The starting design is a 64-residue minibinder, two helices joined by a loop, and it has no well-defined seat on its target, restriction endonuclease subunit S from Pseudomonadota.

The target sequence is MRKSRGGGRSNPFFCQNVLWKTLGEVGELVRGNGLTKKDLTDDGVPAIHYGQIYTRYGLSTEKTLSFVSTELAKRLRKVDTGDVVITNTSENLADVGKSLVYLGKEQAVTGGHATIFKPNKQIILGKYFAYFTQTDNFATQKRKYAKGTKVIDVSTNDMAKLKIPIPPLSVQSQIVAILDTFDTLTQSISDGLPKEIQLRQQQYEYYREQLLTFG

The binder starts as DRNSPLHRFWRRLWALAQKAERGLKRLHREVVGQGGNPRVVRSIERVLRRTSAEVRRLRRLVYQ

In silico complex, binder last:
């Protein structure tokens, strides 16, 4: 069945394609600096260590797991509310480019194995971006730039060249809301059957791929 | 049995699946209304059909 538009349909060519843009076109990318595990403390300035992104954080956080001293934080790259922290380096390709949306009220910091994506909020939602980084499309693109075998790296300059589909912000918001619901299902497993939890995770992955397929 | 932890788990899943179904119907209406790409519309429709089937399955589990 052909889709329909209301009266005044002028050019179906313009109605059928979602615009694709590079990450560099839809926000600013700044690589972090410094920061090792030895620098992490239990209080101080919020800090996001790249290793925690793929082992401990989910899609977003309002509070960091770790901190650094105020003196060290002065020298580290800043992460503002709404920024997305993207890993540059991992032991496997699946984890490289994993994203954390920072929603904390206090400015945080990050280290040199992560890139800070500062979205242009008129163009792209941070959570929409983060969900897209989990797709097979994103994995296929990053493979072209990945370097190394045991320690895999994708540079910040190469990350800026990756492409993402940009539907209207309202569509992005609705996709995020749907995916948040399914992410909640996979995270709310404390009293469920293991088999059903596994089926919900498979469902989440399928829906993520389908809802973020634009061409 | 209807007060069991397992039965409460099925009810919670059913409620969340219904919420997702409502969200998908809304998204479908908006994308169609904006003259959305046919491939995008078809992807939403596939996910909606699967979600609606899941809502029906979970309802049966709740009322068995």
């Amino acid at each position: 069945m052909r889709k329909s538009r209301g009266g005044g349909r002028s050019n179906p060519f313009f109605c059928q394609n979602v615009l694709w843009k590079t990450l560099g076109e839809v926000g600013e990318l700044v690589r972090g600096n410094g920061l090792t595990k030895k620098d992490l403390t239990d209080d101080g300035v919020p800090a996001i260590h790249y290793g925690q992104i793929y082992t401990r954080y989910g899609l977003s956080t309002e509070k960091t797991l770790s901190f650094v001293s105020t003196e060290l934080a002065k020298r580290l790259r800043k992460v503002d509310t709404g920024d997305v922290v993207i890993t540059n380096t991992s032991e496997n390709l699946a984890d490289v480019g994993k994203s954390l949306v920072y929603l904390g009220k206090e400015q945080a910091v990050t280290g040199g194995h992560a890139t800070i994506f500062k979205p242009n909020k008129q163009i792209i939602l941070g959570k929409y971006f983060a969900y897209f980084t989990q797709t097979d499309n994103f994995a296929t693109q990053k493979r072209k730039y990945a370097k190394g075998t045991k320690v895999i790296d994708v540079s910040t300059n190469d990350m800026a060249k990756l492409k993402i589909p940009i539907p209207p912000l309202s569509v992005q918001s609705q996709i995020v809301a749907i995916l948040d619901t399914f992410d909640t299902l996979t995270q709310s497993i404390s009293d469920g059957l293991p088999k059903e939890i596994q089926l919900r995770q498979q469902q989440y992955e399928y829906y993520r791929e389908q809802l973020l397929t634009f061409g | 049995d209807r007060n069991s932890p397992l039965h409460r788990f099925w009810r919670r899943l059913w409620a969340l699946a219904q919420k997702a179904e409502r969200g998908l119907k809304r998204l479908h209406r908006e994308v169609v209304g904006q003259g959305g790409n046919p491939r995008v519309v078809r992807s939403i429709e596939r996910v909606l059909r699967r979600t609606s089937a899941e809502v029906r399955r979970l309802r049966r589990l709740v009322y068995q």

Every structure and outcome here is a computed prediction, and none has been checked by experiment. Each round makes substitutions in the best binder so far, the parent sequence.

In terms of binding the target, the first round's pair, N37D and R50D, presumably leaves the binder on par with the parent sequence. The variant does take up a defined position. Its loop residue Asp37 forms a main-chain hydrogen bond with target Gln16 and rests on Asn17, while Asp50, in the second helix, meets target Tyr207. These contacts bring no evident advantage, and neither substitution is kept.

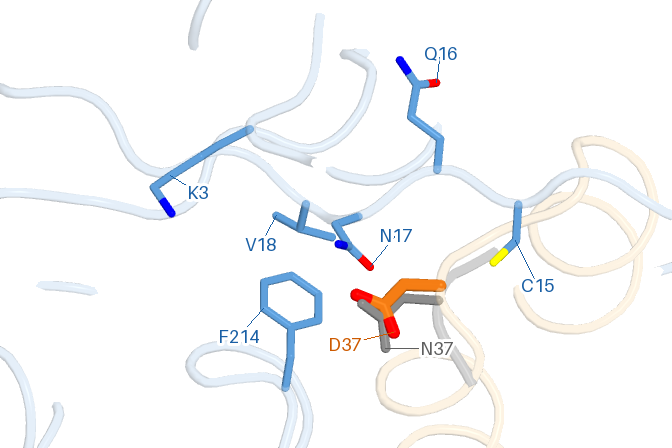
N37D is shown near target Gln16, Asn17 and Phe214, with the old side chain gray, the new one orange and target residues blue. Throughout, dashed lines are the polar contacts of just the one model drawn; only those that persist from model to model count as bonds in the text.

For V40Y, predicted affinity shows a large improvement over the parent sequence. Where the valine design had no reliable placement, Tyr40 in the second helix lies against target Leu211, Thr213 and Phe214 and hydrogen-bonds to the Leu211 backbone. A broad ring probably covers this largely hydrophobic patch in a way a short side chain cannot. Tyr40 is carried forward.

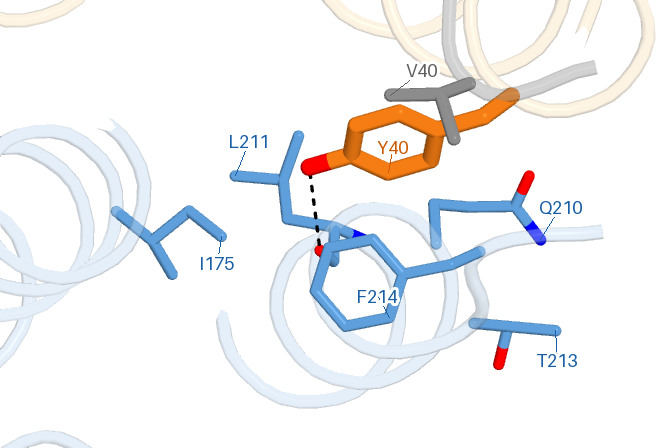
V40Y is shown beside target Leu211, Thr213 and Phe214.

The modelled binding outcome for G35L with G36L, compared with the parent sequence, is a large loss. Both loop glycines only graze the target around Phe14 and Gln16, yet with leucines there the binder no longer docks in a definite way. Glycine may allow a turn that leucine disfavors, or the bulk may not fit; the two positions cannot be judged separately. The glycines stay.

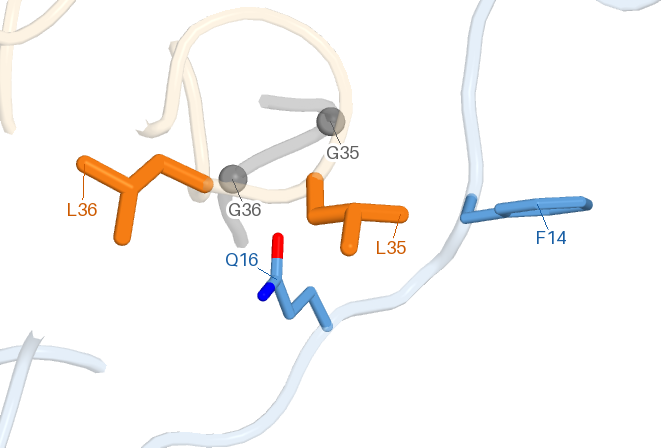
G35L and G36L are laid onto the parent's pose, next to target Phe14 and Gln16.

Following Y40S, the target is expected to be bound far less well than by the parent sequence. Serine loses the hydrogen bond and packing with target Leu211 and only brushes Thr213, Phe214 and Gly215. Binder Arg39 also leaves target Gly215, and a new contact between binder Val31 and target Val171 does not compensate. A hydroxyl without the ring is apparently not enough, so tyrosine remains.

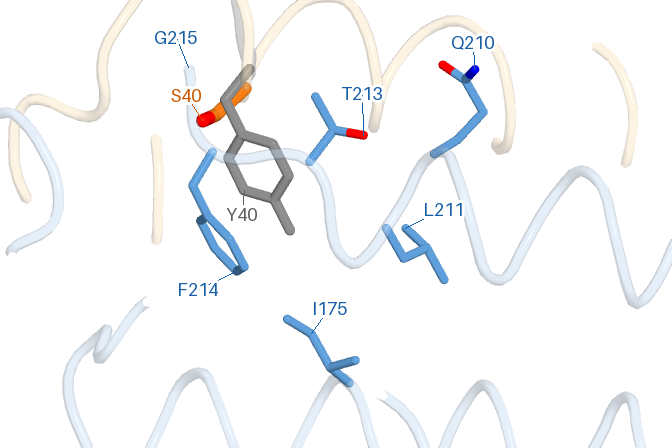
Y40S is shown with target Leu211, Thr213, Phe214 and Gly215.

The binding prediction for E30T with R50E is a gain. In the first helix, Glu30 hydrogen-bonds to target Ser170 and Gln174 and touches Val171, whereas Thr30 concentrates on Gln174, both bonding and packing. In the second helix, Arg50 leans on target Tyr206, whereas Glu50 lies against Tyr207 and hydrogen-bonds to it, as suits a carboxylate near a phenol. Either change could be responsible, and both enter the parent sequence.

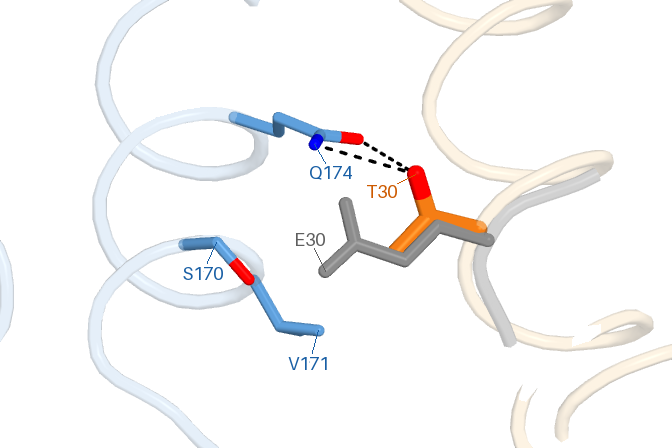
E30T is shown beside target Ser170, Val171 and Gln174.

As a binder of this target, the L13Y variant is predicted to be on par with the parent sequence. Leu13, in the first helix, sits against target Leu185, Ser188 and Ile189. Tyrosine keeps Leu185 and Ile189, extends along Arg200 and hydrogen-bonds to Arg200 and Tyr204. The contacts do not explain why these additions bring no benefit, and the substitution is set aside.

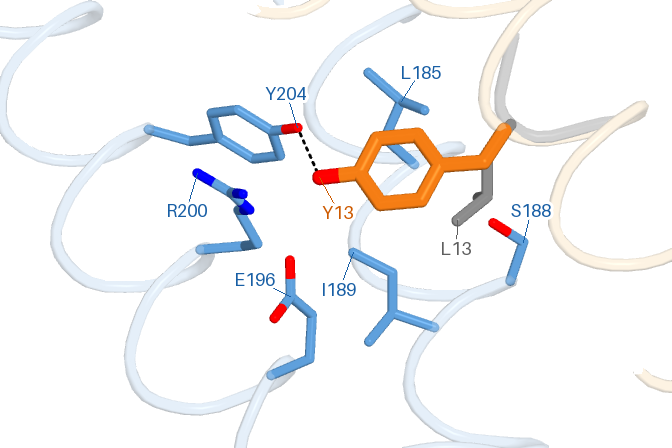
L13Y is shown among target Leu185, Ile189, Arg200 and Tyr204.

With V31W and N37Y together, computed affinity declines from that of the parent sequence. Binder Val31 hardly reaches target Phe14, while tryptophan contacts Val18, Val171 and Phe214. Tyrosine in the loop also meets target Phe214, but gives up the asparagine's hydrogen bond to the target's Gln16 backbone. Elsewhere, binder Arg46 gains target Tyr206 and binder Gln34 loses target Phe14. Two large rings may crowd this end of the interface, though neither can be blamed alone. Both are dropped.

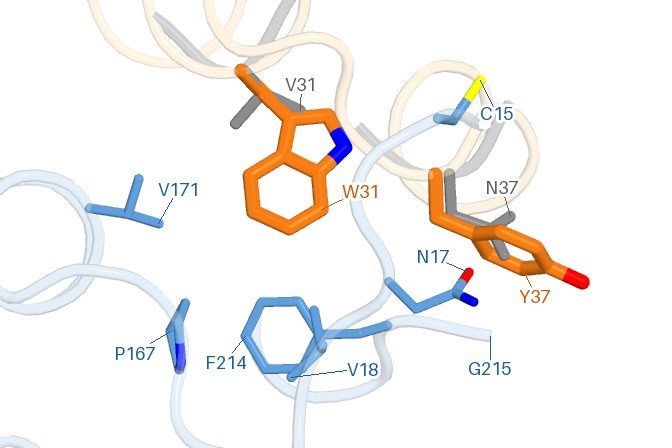
V31W and N37Y are shown near target Val18, Val171 and Phe214.

Set against the parent sequence, the predicted binding outcome for L13E is a gain. Glutamate retains leucine's packing on target Leu185 and lets go of Ile189, while adding a hydrogen bond to Ser188 and a salt bridge to Arg200. Since tyrosine also reaches that arginine without benefit, charge pairing is the likely difference. Glu13 is kept, even though binder Asn37 loses its bond to target Gln16.

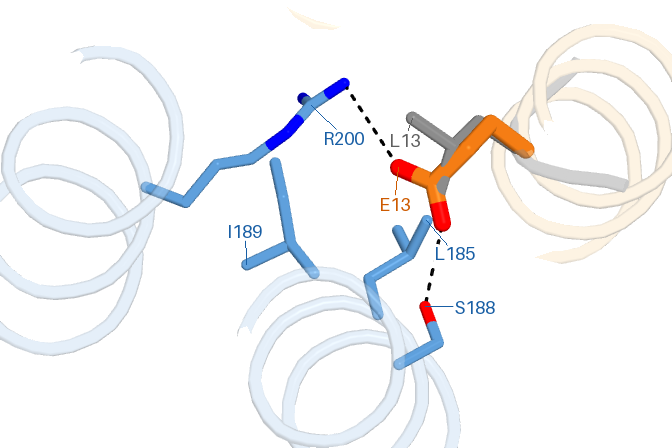
L13E is shown with target Leu185, Ser188, Ile189 and Arg200.

Following K19Y, the target is expected to be bound about as well as by the parent sequence. Either side chain lies against target Thr181 from the first helix, so the ring seems to find nothing that lysine misses. Binder Asn37 regains its bond to the backbone of target Gln16, to no apparent effect. Lys19 stays.

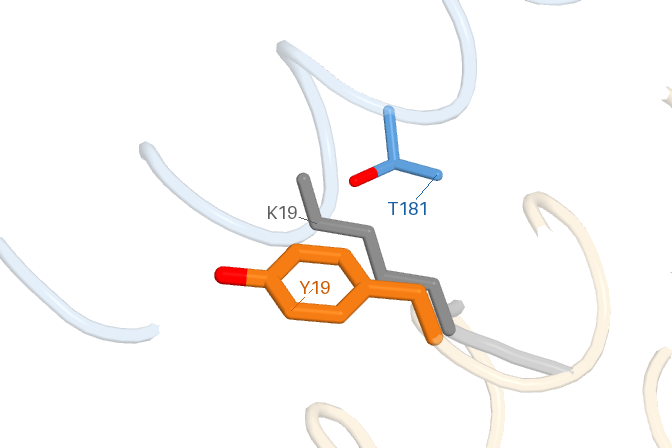
K19Y is shown next to target Thr181.

The computed binding call for Y40E with R46P is a large loss. Glu40 holds on to target Phe214 but loses Leu211 and Thr213. Pro46 merely skims target Tyr206 and Gln210, and the hydrogen bonds to Gln210 from binder Arg46 and Ser43 both disappear, although binder Pro38 picks up target Cys15. A charge on a hydrophobic patch and a proline within a helix are both plausible causes. This round does not separate them, and neither is retained.

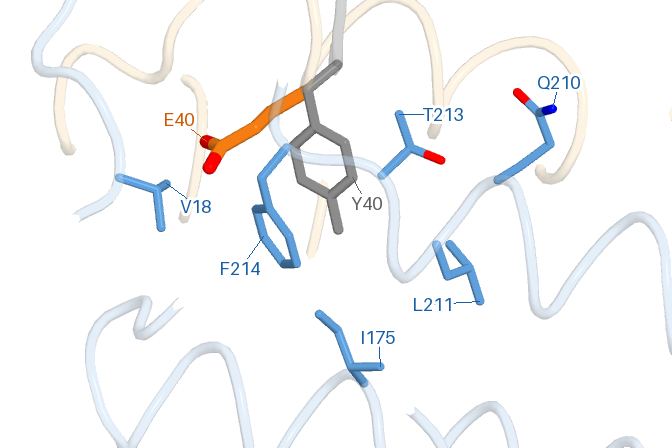
Y40E is shown beside target Gln210, Leu211, Thr213 and Phe214.

In terms of modelled binding, W10Y leaves the design level with the parent sequence. Trp10, in the first helix, covers target Leu193 and Glu196, while the smaller tyrosine scarcely reaches Glu196. That packing therefore seems to contribute little. With nothing gained, tryptophan remains.

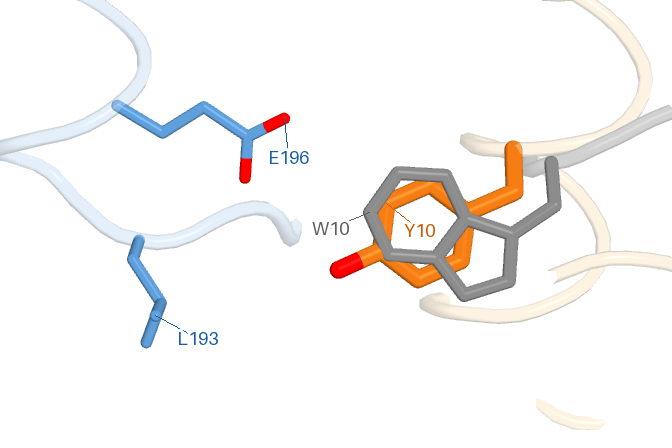
W10Y is shown with target Leu193 and Glu196.

Predicted affinity for Y40F shows no real departure from the parent sequence. Phenylalanine still lies on target Leu211 and Phe214, but lacks the backbone hydrogen bond and the Thr213 contact; binder Val31 now meets target Val171. Taken with the serine variant, this suggests that the aromatic ring does most of the work and the hydroxyl is dispensable. The parent keeps Tyr40.

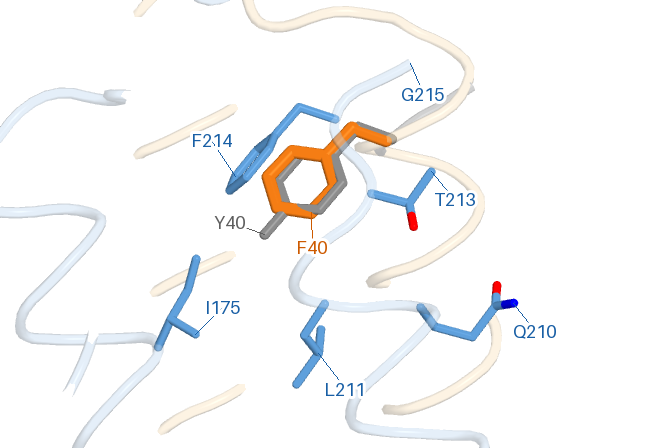
Y40F is shown against target Leu211, Thr213 and Phe214.

For L27Y, the expected binding outcome relative to the parent sequence is a loss. Leu27, in the first helix, nestles against target Ile175 and Ile178, with a backbone hydrogen bond to Gln174. Tyrosine spreads further, onto Val171, Gln174 and Leu211, but that bond is gone. Binder Leu24 loses target Leu211 as binder Ile44 gains it, and binder Arg26 leaves target Gln174. The larger ring probably disturbs an already close fit, so leucine stays.

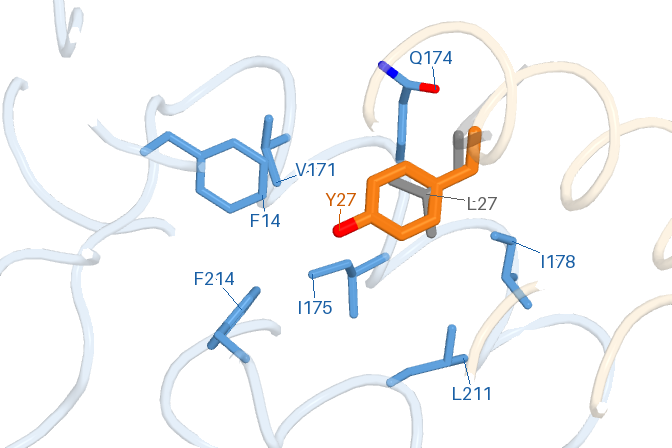
L27Y is shown among target Val171, Gln174, Ile175, Ile178 and Leu211.

After L16D, the target is predicted to be held about as well as by the parent sequence. Leu16, in the first helix, touches target Thr181, Thr184 and Leu185, and aspartate keeps only Leu185. Tolerance of a short, charged side chain suggests a partly exposed position. The substitution is not carried forward.

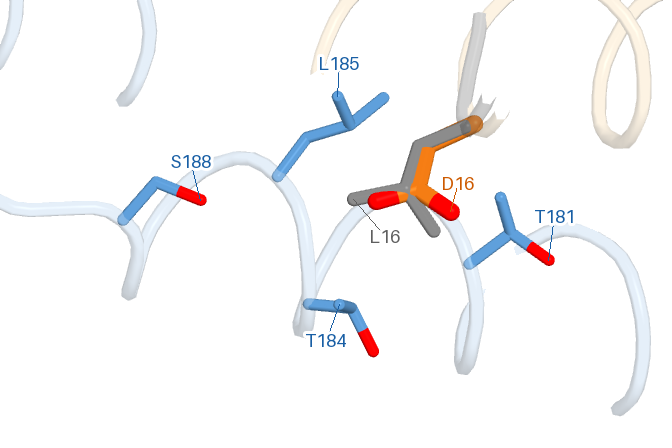
L16D is shown near target Thr181, Thr184 and Leu185.

The binding prediction for T51V is essentially no change. Thr51, in the second helix, is only just in contact with target Phe182 and Tyr207. Valine packs against both, but binder Val47 loses target Phe182, so one hydrophobic contact may simply replace another. Threonine is retained.

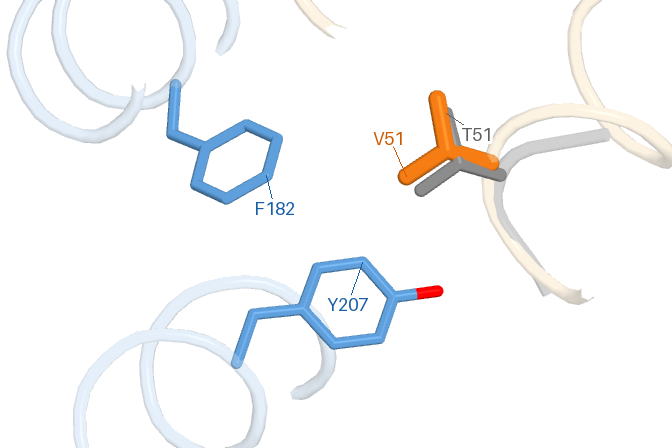
T51V is shown beside target Phe182 and Tyr207.

The best design of the series carries L13E, E30T, V40Y and R50E. It has a confidently modelled interface and is predicted to bind far better than the start.

Its sequence is DRNSPLHRFWRREWALAQKAERGLKRLHRTVVGQGGNPRYVRSIERVLRETSAEVRRLRRLVYQ

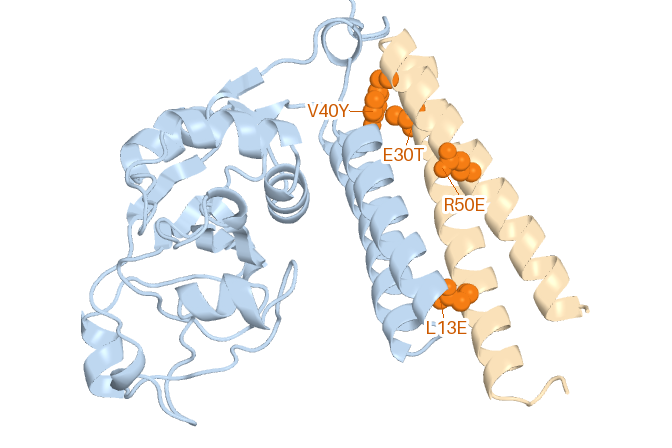
The whole final complex is shown with the target pale blue, the binder pale orange and the side chains that differ from the start as orange spheres.

What the predictions favor most clearly is an aromatic ring at binder position 40, tyrosine or phenylalanine, lying on target Leu211 and Phe214. Alongside it, modestly sized hydrophobic side chains, binder Ala20, Leu24, Leu27 and Val47, cover the target surface that includes Ile175, Ile178, Phe182 and Tyr207. Of those four, only position 27 is varied here, and it prefers leucine to tyrosine.

Around this core, the models favor matched polar partners. Glutamate at binder position 13 pairs with target Arg200, and binder Thr30 and Glu50, supported only as a pair, hydrogen-bond to target Gln174 and Tyr207. The final model also has binder Ser43 and Arg46 bonding to target Gln210, and binder Glu54 and Arg57 forming salt bridges with target Arg200 and Glu196, though each sits near a like charge too. Binder positions 10, 16, 19 and 51 tolerate the substitutions tried.

The predictions argue against a small side chain at position 40 and against three combinations: leucines in place of loop glycines 35 and 36, large rings at both 31 and 37, and glutamate at 40 with proline at 46. Touching more of this target does not by itself improve predicted binding; a side chain also has to suit the space and charge that it meets.